# Fitting a helical minibinder to 6-carboxy-5,6,7,8-tetrahydropterin synthase

The surface covered by this binder was a patchwork of helix, strand and loop, with a proline-bearing loop in the middle and an acidic chain end to one side. It belonged to 6-carboxy-5,6,7,8-tetrahydropterin synthase from Segatella, and the 87-residue minibinder met it with its second and third helices. All structures and binding outcomes here came from computation, and none was measured in an experiment.

Target sequence: MYYIEKSLEVSASHHLNLSYESKCSNVHGHNWHIKVYCKSKTLNKDGMVEDFGAIKQRIHGVLDHADLNEVLPFNPTAENIARWITEQIPTCYKATVQESDNNIATYEED

Starting binder: QTAPQRLKTILDRLAREVARLRRIRAPRADLQALRQAIIDLREAYVEQIHASKANGDSAAEIERLYADQTHVKQLRRQVREMLEALQ

Backbone model:
Amino acid sequence: MYYIEKSLEVSASHHLNLSYESKCSNVHGHNWHIKVYCKSKTLNKDGMVEDFGAIKQRIHGVLDHADLNEVLPFNPTAENIARWITEQIPTCYKATVQESDNNIATYEED
Amino acid sequence: QTAPQRLKTILDRLAREVARLRRIRAPRADLQALRQAIIDLREAYVEQIHASKANGDSAAEIERLYADQTHVKQLRRQVREMLEALQ
């Protein structure tokens, strides 16, 4: 099994729709630190699991300098963003989304 | 029928099967078989995207393949949720 990891940094704003009152319901921004984990049993004709530039384009190219509530069709929690990332990259099996130094979410396919 | 068209036909059939098995509250064995078929289809989409890029297929054709493989991953998640609901 071949494995790769791509780290990305995204500047984006969001707000959360919550069942309770919270400051997170107001629009605010983060410098998001994202890790995209991909795997494949075989390599493509160029010897790659996934093109690192394609990972950047399909994730950073959508999220960077964006309002996440406008570009994503769901409540943009770190958990939901992590899941969405795994859905965009064919060979991706896991993603981590760090919204702050102490707050990291992970989604992993079963 | 082209290779991408064959994959799309399978995808549409599996999407209908997910909806059907949800409605009838299908047993675990049927859901596990469906999950495996969805996993196999995702692998086929990975190979097809690589082949289409190597062939110089249009950006629009490649974007359709990416959208389809995203749908395959969403179907896999839906079947996982159905399996978890059987606990």

Each candidate was made from the running best and compared with it.

## The third helix, from the proline loop to the acidic tail

The first candidate was Y66V+K73R. The binder's Tyr66 lay against the target's Arg58 and Pro90, while Lys73 hydrogen-bonded to the target backbone at Thr86, Ile89, Pro90 and Cys92 and formed a salt bridge with Glu109. The pair ranked worse. Arginine kept those polar links, but valine only grazed Pro90, and the binder's Val46 lost its packing. Poorer coverage of the proline may have been the cost, though neither mutation was tested alone.

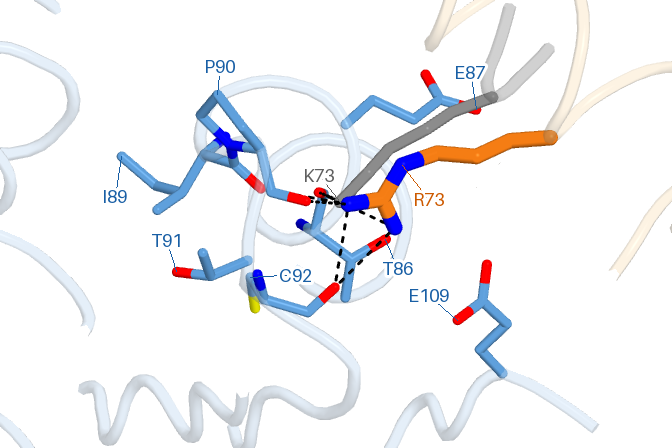
K73R beside the target's Thr86, Pro90, Cys92 and Glu109, with the old side chain gray, the new one orange and target residues blue. In every panel, a dashed line is a polar contact in that particular model; some don't hold up in repeat predictions, and the text doesn't count them.

R77M replaced a binder arginine that paired with the target's Glu87 but also pressed against the like-charged Arg83. The modelled interaction got weaker. Methionine still touched Arg83, so relieving the repulsion apparently did not repay the lost salt bridge.

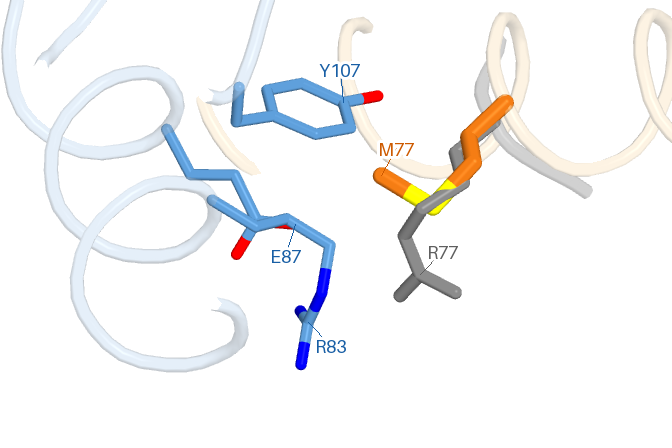
R77M with the target's Arg83, Glu87 and Tyr107.

R76E+R77E reversed that same charge along with that of the binder's Arg76, which formed salt bridges with the target's Glu109 and Asp110. This candidate ranked far worse, and no reliable pose emerged. Placing acids where the target offered acidic partners probably caused repulsion.

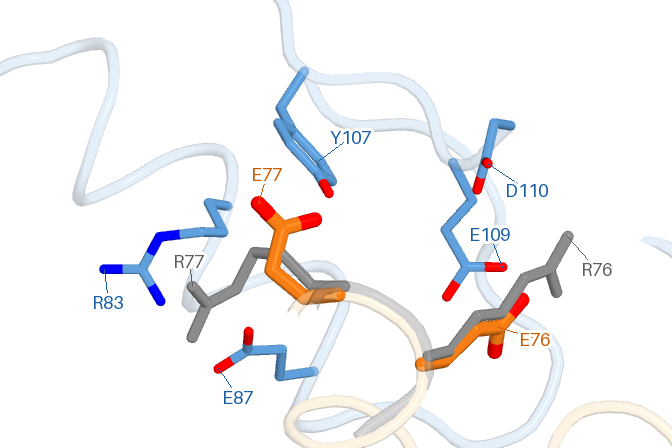
R76E+R77E laid onto the earlier design's pose, near the target's Arg83, Glu87, Glu109 and Asp110.

R77F put an aromatic ring in place of the arginine next to the target's Arg83 and Glu87. It ranked better and became the running best. Phenylalanine rested on both Arg83 and Tyr107, and the binder's Arg76 gained packing on Glu109. A flat ring can lie well against arginine and tyrosine, which may explain why it made up for the salt bridge when methionine had not.

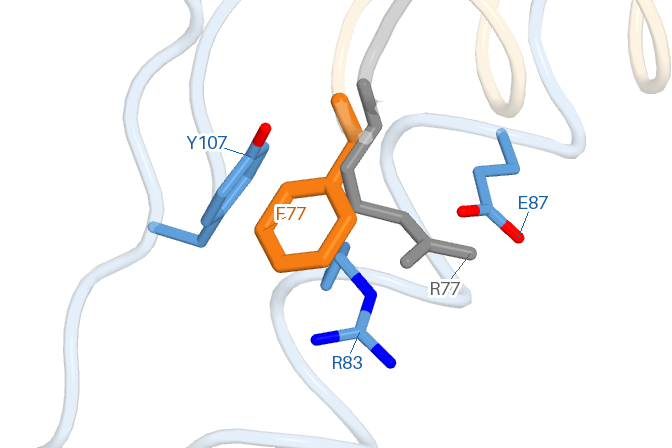
R77F with the target's Arg83, Glu87 and Tyr107.

## Across both contact helices

A26G+R42N changed a binder loop alanine with no lasting target contact and a second-helix arginine that by now paired with the target's Glu109. The modelled interaction got stronger, and both mutations were carried forward. Asn42 hydrogen-bonded to the backbone of the target's Pro90, while Gly26 stayed clear of the interface. A short amide may suit that loop, but the binder's Gln69 and Lys73 also lost backbone bonds, and neither mutation could be credited separately.

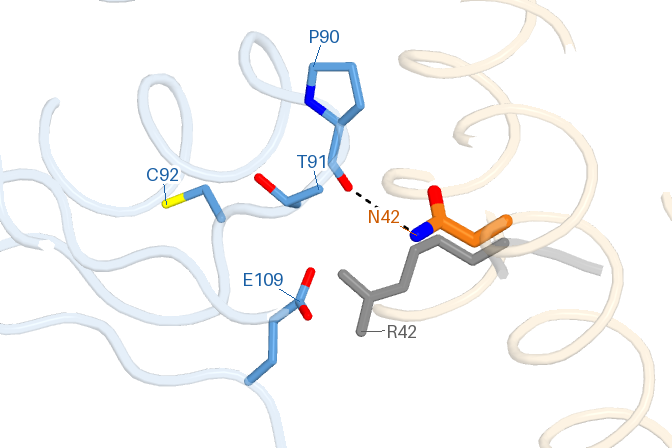
R42N with the target's Pro90, Thr91, Cys92 and Glu109.

In E63A+Q74Y, the binder's Glu63 had formed a salt bridge with the target's Arg58, and Gln74 had leaned on Glu87. The combination was expected to hurt badly. Tyrosine kept the Glu87 contact, whereas alanine reached nothing consistently. The missing salt bridge was a plausible cause, although the bulkier tyrosine could have contributed.

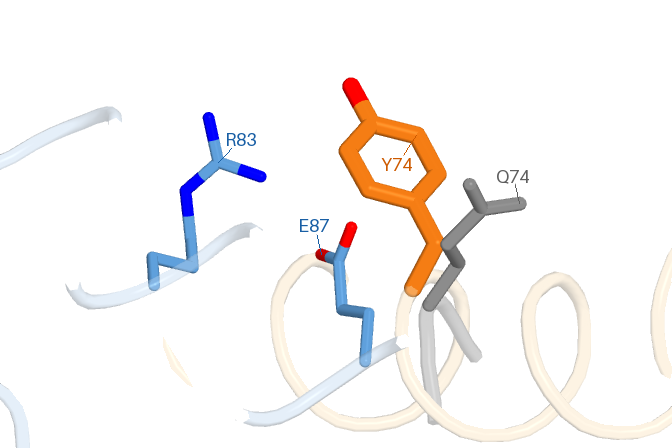
Q74Y with the target's Arg83 and Glu87.

R35P altered a second-helix arginine that held the target's Asp110 by both charge and a backbone hydrogen bond. It ranked worse. Proline made no stable contact, and since it lacks a backbone NH, it may also have disturbed the helix.

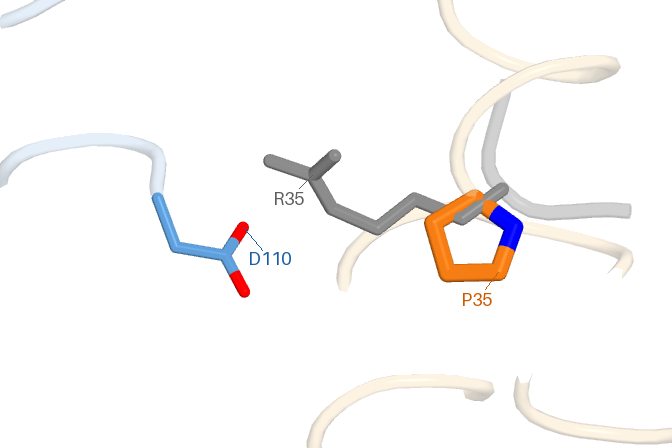
R35P with the target's Asp110.

The binder's Ile49 sat on the target's Pro90, and I49N swapped it for a polar residue of similar size. The candidate ranked far worse, with no dependable placement on the target. A proline ring offers an amide nothing to hydrogen-bond with, so this spot likely needed nonpolar packing.

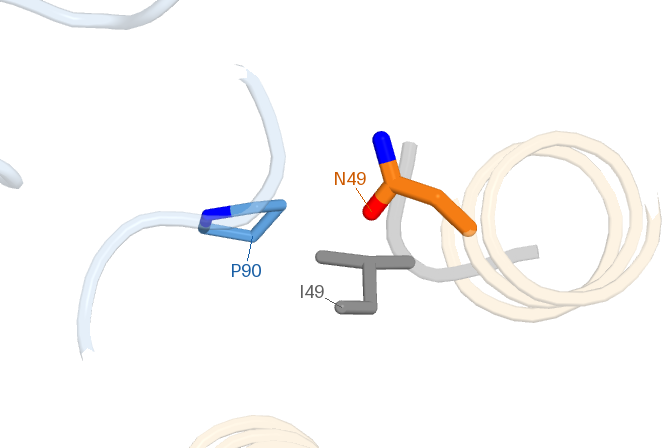
I49N laid onto the earlier design's pose, beside the target's Pro90.

Y66F+K73R removed the hydroxyl from the binder tyrosine lying on the target's Arg58 and Pro90, and lengthened the lysine bound to Thr86, Cys92 and Glu109. The modelled interaction became much weaker. Phenylalanine traded Arg58 for Gln88, and although arginine added backbone bonds, the binder's Asn42 and Val46 both let go of the proline loop. Val46 had also come away in the earlier K73R pairing, hinting that arginine displaced the second helix, but the tyrosine had changed both times too.

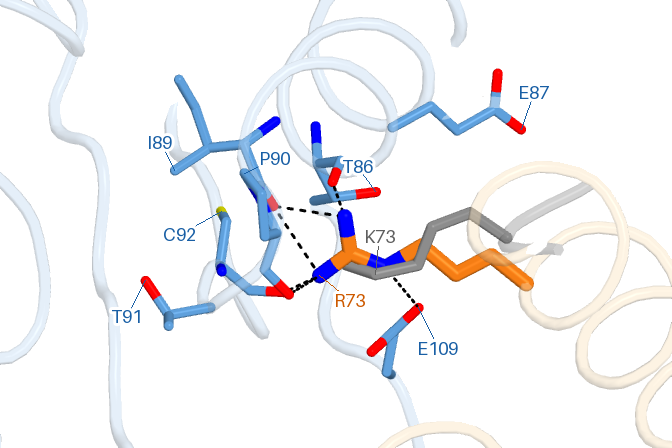
K73R with the target's Thr86, Ile89, Pro90, Cys92 and Glu109.

F77Q exchanged the binder's ring on the target's Arg83 and Tyr107 for an amide. It was expected to hurt considerably. Glutamine touched both residues and even hydrogen-bonded to Tyr107, which suggested that a broad aromatic face was worth more here than an added polar bond.

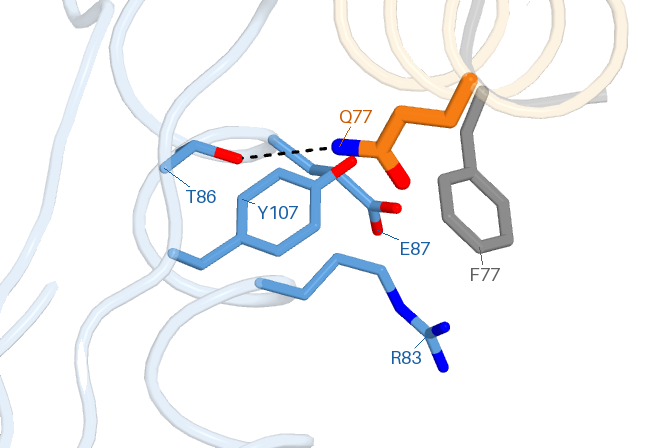
F77Q with the target's Arg83, Thr86, Glu87 and Tyr107.

With R35K, the binder residue facing the target's Asp110 went from one positive side chain to another. The ranking was essentially unchanged, and the running best kept its arginine. Lysine preserved the salt bridge and packing without the backbone bond, so charge seemed to be the main requirement.

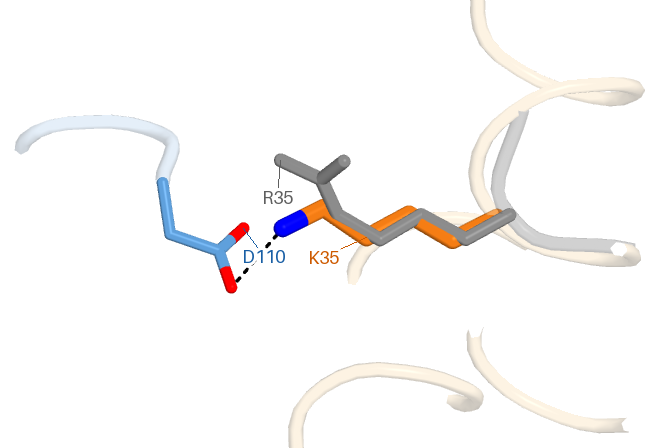
R35K with the target's Asp110.

Y66D put a small acid where the binder's tyrosine covered the target's Arg58 and Pro90. It ranked far worse and yielded no trustworthy pose. Aspartate might in principle pair with the arginine, but it was probably too short and polar to replace the ring over the proline.

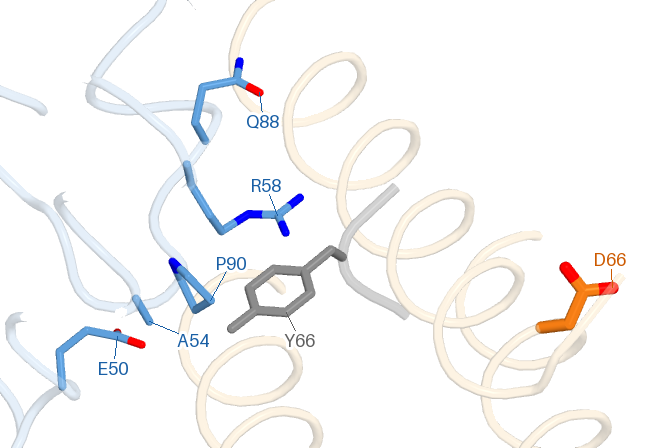
Y66D laid onto the earlier design's pose, near the target's Glu50, Arg58, Gln88 and Pro90.

## The third helix against the target's strand and helices

The binder's Arg80 hydrogen-bonded to the backbone of the target's Glu108 and lay along Asp110. R80L made it nonpolar, and the modelled interaction weakened. Leucine merely brushed Tyr107 and Asp110, presumably lacking the reach and hydrogen-bond donors that this acidic stretch called for.

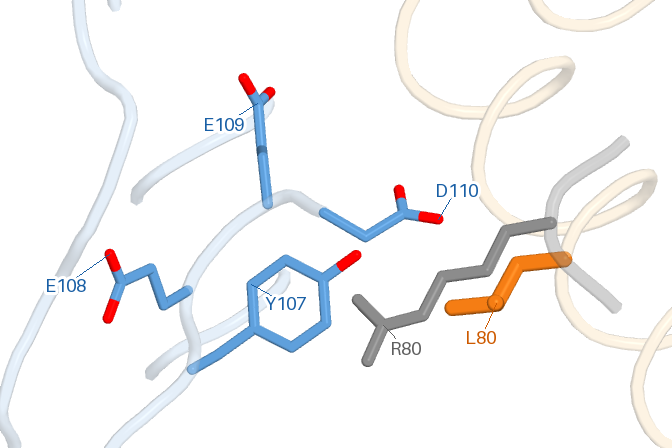
R80L with the target's Tyr107, Glu108, Glu109 and Asp110.

Y66W enlarged the binder's ring on the target's Arg58 and Pro90. This ranked far worse. Tryptophan kept both partners, but the binder's Asn42 lost its bond to Pro90, and Lys73 shifted its packing from Glu109 toward Thr86 and Pro90. The extra bulk may have unsettled the fit, though the contacts did not clearly explain so large a drop.

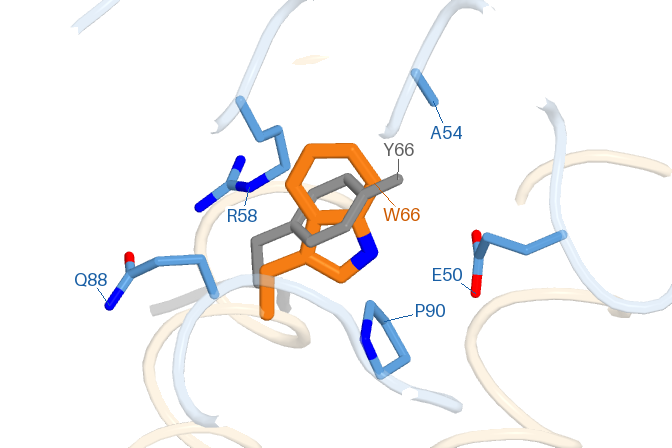
Y66W with the target's Glu50, Arg58, Gln88 and Pro90.

F77L+R80W changed the binder's phenylalanine on the target's Arg83 and Tyr107 together with its arginine at Glu108 and Asp110. The pair was expected to hurt substantially. Leucine touched only Arg83, tryptophan only Asp110, and the binder's Asn42 again lost its backbone bond. Both mutations loosened the hold on the target's strand, so either could have been responsible.

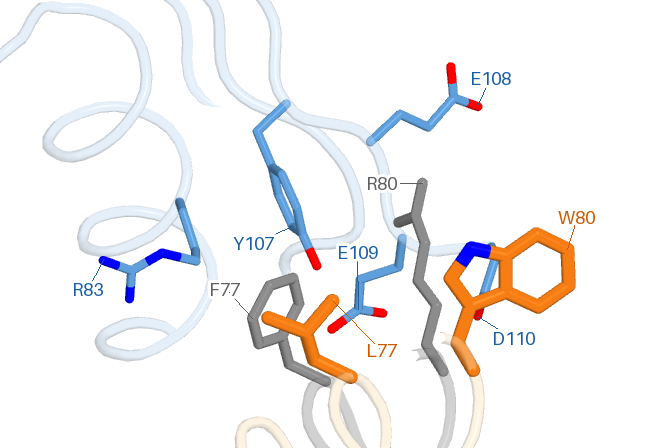
F77L+R80W with the target's Arg83, Tyr107, Glu108 and Asp110.

F77E offered a negative charge in place of the binder's ring beside the target's Arg83 and Tyr107. The modelled interaction got far weaker. Glutamate touched both and hydrogen-bonded to Tyr107, yet formed no salt bridge with Arg83, while the binder's Asn42 and Arg80 lost backbone bonds. As with glutamine, a polar contact appeared to be a poor substitute for the ring.

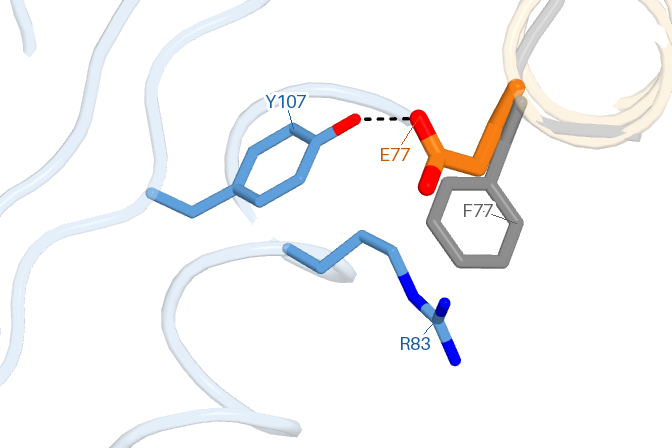
F77E with the target's Arg83 and Tyr107.

## The second helix and its surroundings

V46A trimmed a binder valine resting on the target's Pro90 and Thr91. The candidate ranked about the same and was not kept. Alanine hardly reached Pro90, but the binder's His50 gained a hydrogen bond to Asn44 and packing on Lys45, which may have offset the loss.

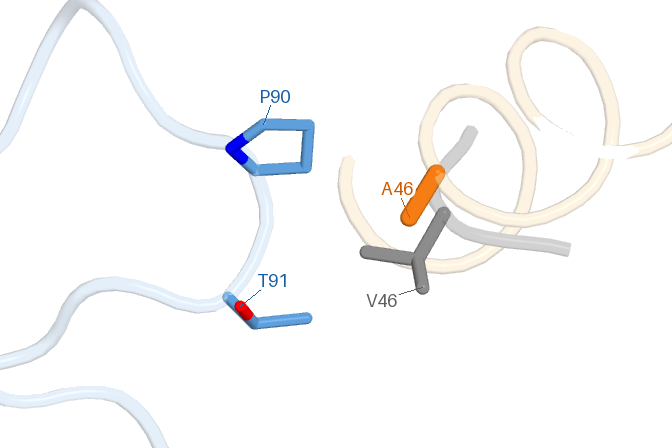
V46A with the target's Pro90 and Thr91.

N42L+R80H replaced binder residues that hydrogen-bonded to the target backbone, Asn42 at Pro90 and Arg80 at Glu108. It ranked far worse, and the complex had no convincing pose. Leucine's side chain cannot donate such a bond and histidine is shorter than arginine, so both anchors may have been lost.

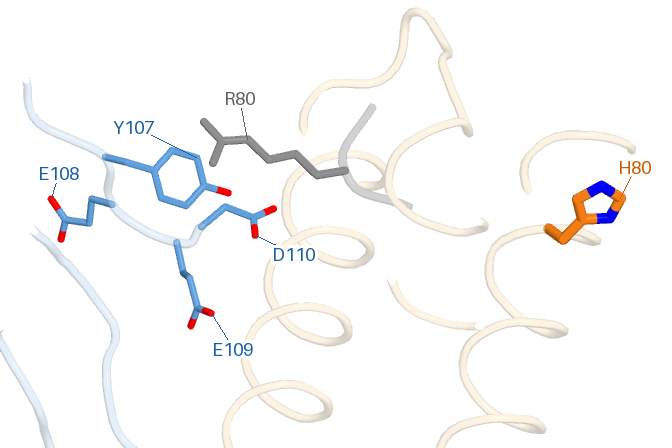
R80H laid onto the earlier design's pose, near the target's Tyr107, Glu108, Glu109 and Asp110.

H50R lengthened a binder histidine whose only contact was packing on the target's Asn44. The modelled interaction got stronger, making this the running best. Arginine hydrogen-bonded to the target's Ser40 and Thr42 and to the backbone of Thr42 and Val49, while lying along Leu43 and Asn44. Its length and spread of donors probably let it reach polar groups that histidine had left unused.

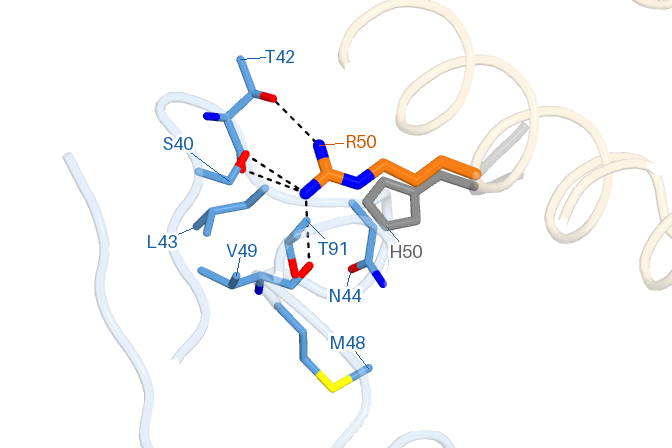
H50R with the target's Ser40, Thr42, Leu43, Asn44 and Val49.

## The whole interface

The best design overall carried A26G+R42N+H50R+R77F. It ranked far better than the start, and its interface was predicted with confidence.

Final binder: QTAPQRLKTILDRLAREVARLRRIRGPRADLQALRQAIIDLNEAYVEQIRASKANGDSAAEIERLYADQTHVKQLRFQVREMLEALQ

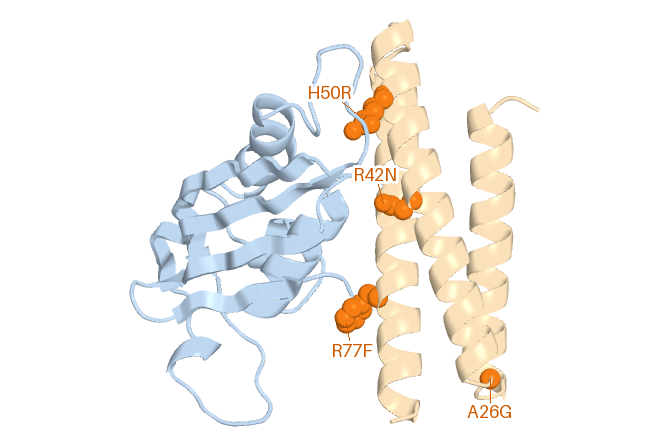
The final complex, with the target pale blue, the binder pale orange and side chains that differ from the start as orange spheres.

At the center, the predictions favored covering the target's Pro90 with the binder's Ile49 and Tyr66, while Val46 tolerated trimming. On the flanks, they favored phenylalanine at binder position 77, against Arg83 and Tyr107, and arginine at position 50, reaching into the loop around the target's Thr42.

The target's acidic tail was best met by positive binder residues: arginine or lysine at 35, and arginine at 76 and 80. The binder's Asn42 and Lys73 bonded to the target backbone and Glu63 paired with Arg58, although these were only ever changed alongside other positions.

The changes to avoid, by these predictions, were acids facing the tail, proline at 35, asparagine at 49, and polar or aliphatic substitutes for the ring at 77. No candidate that replaced Tyr66 ranked as well, even when the newcomer was another aromatic.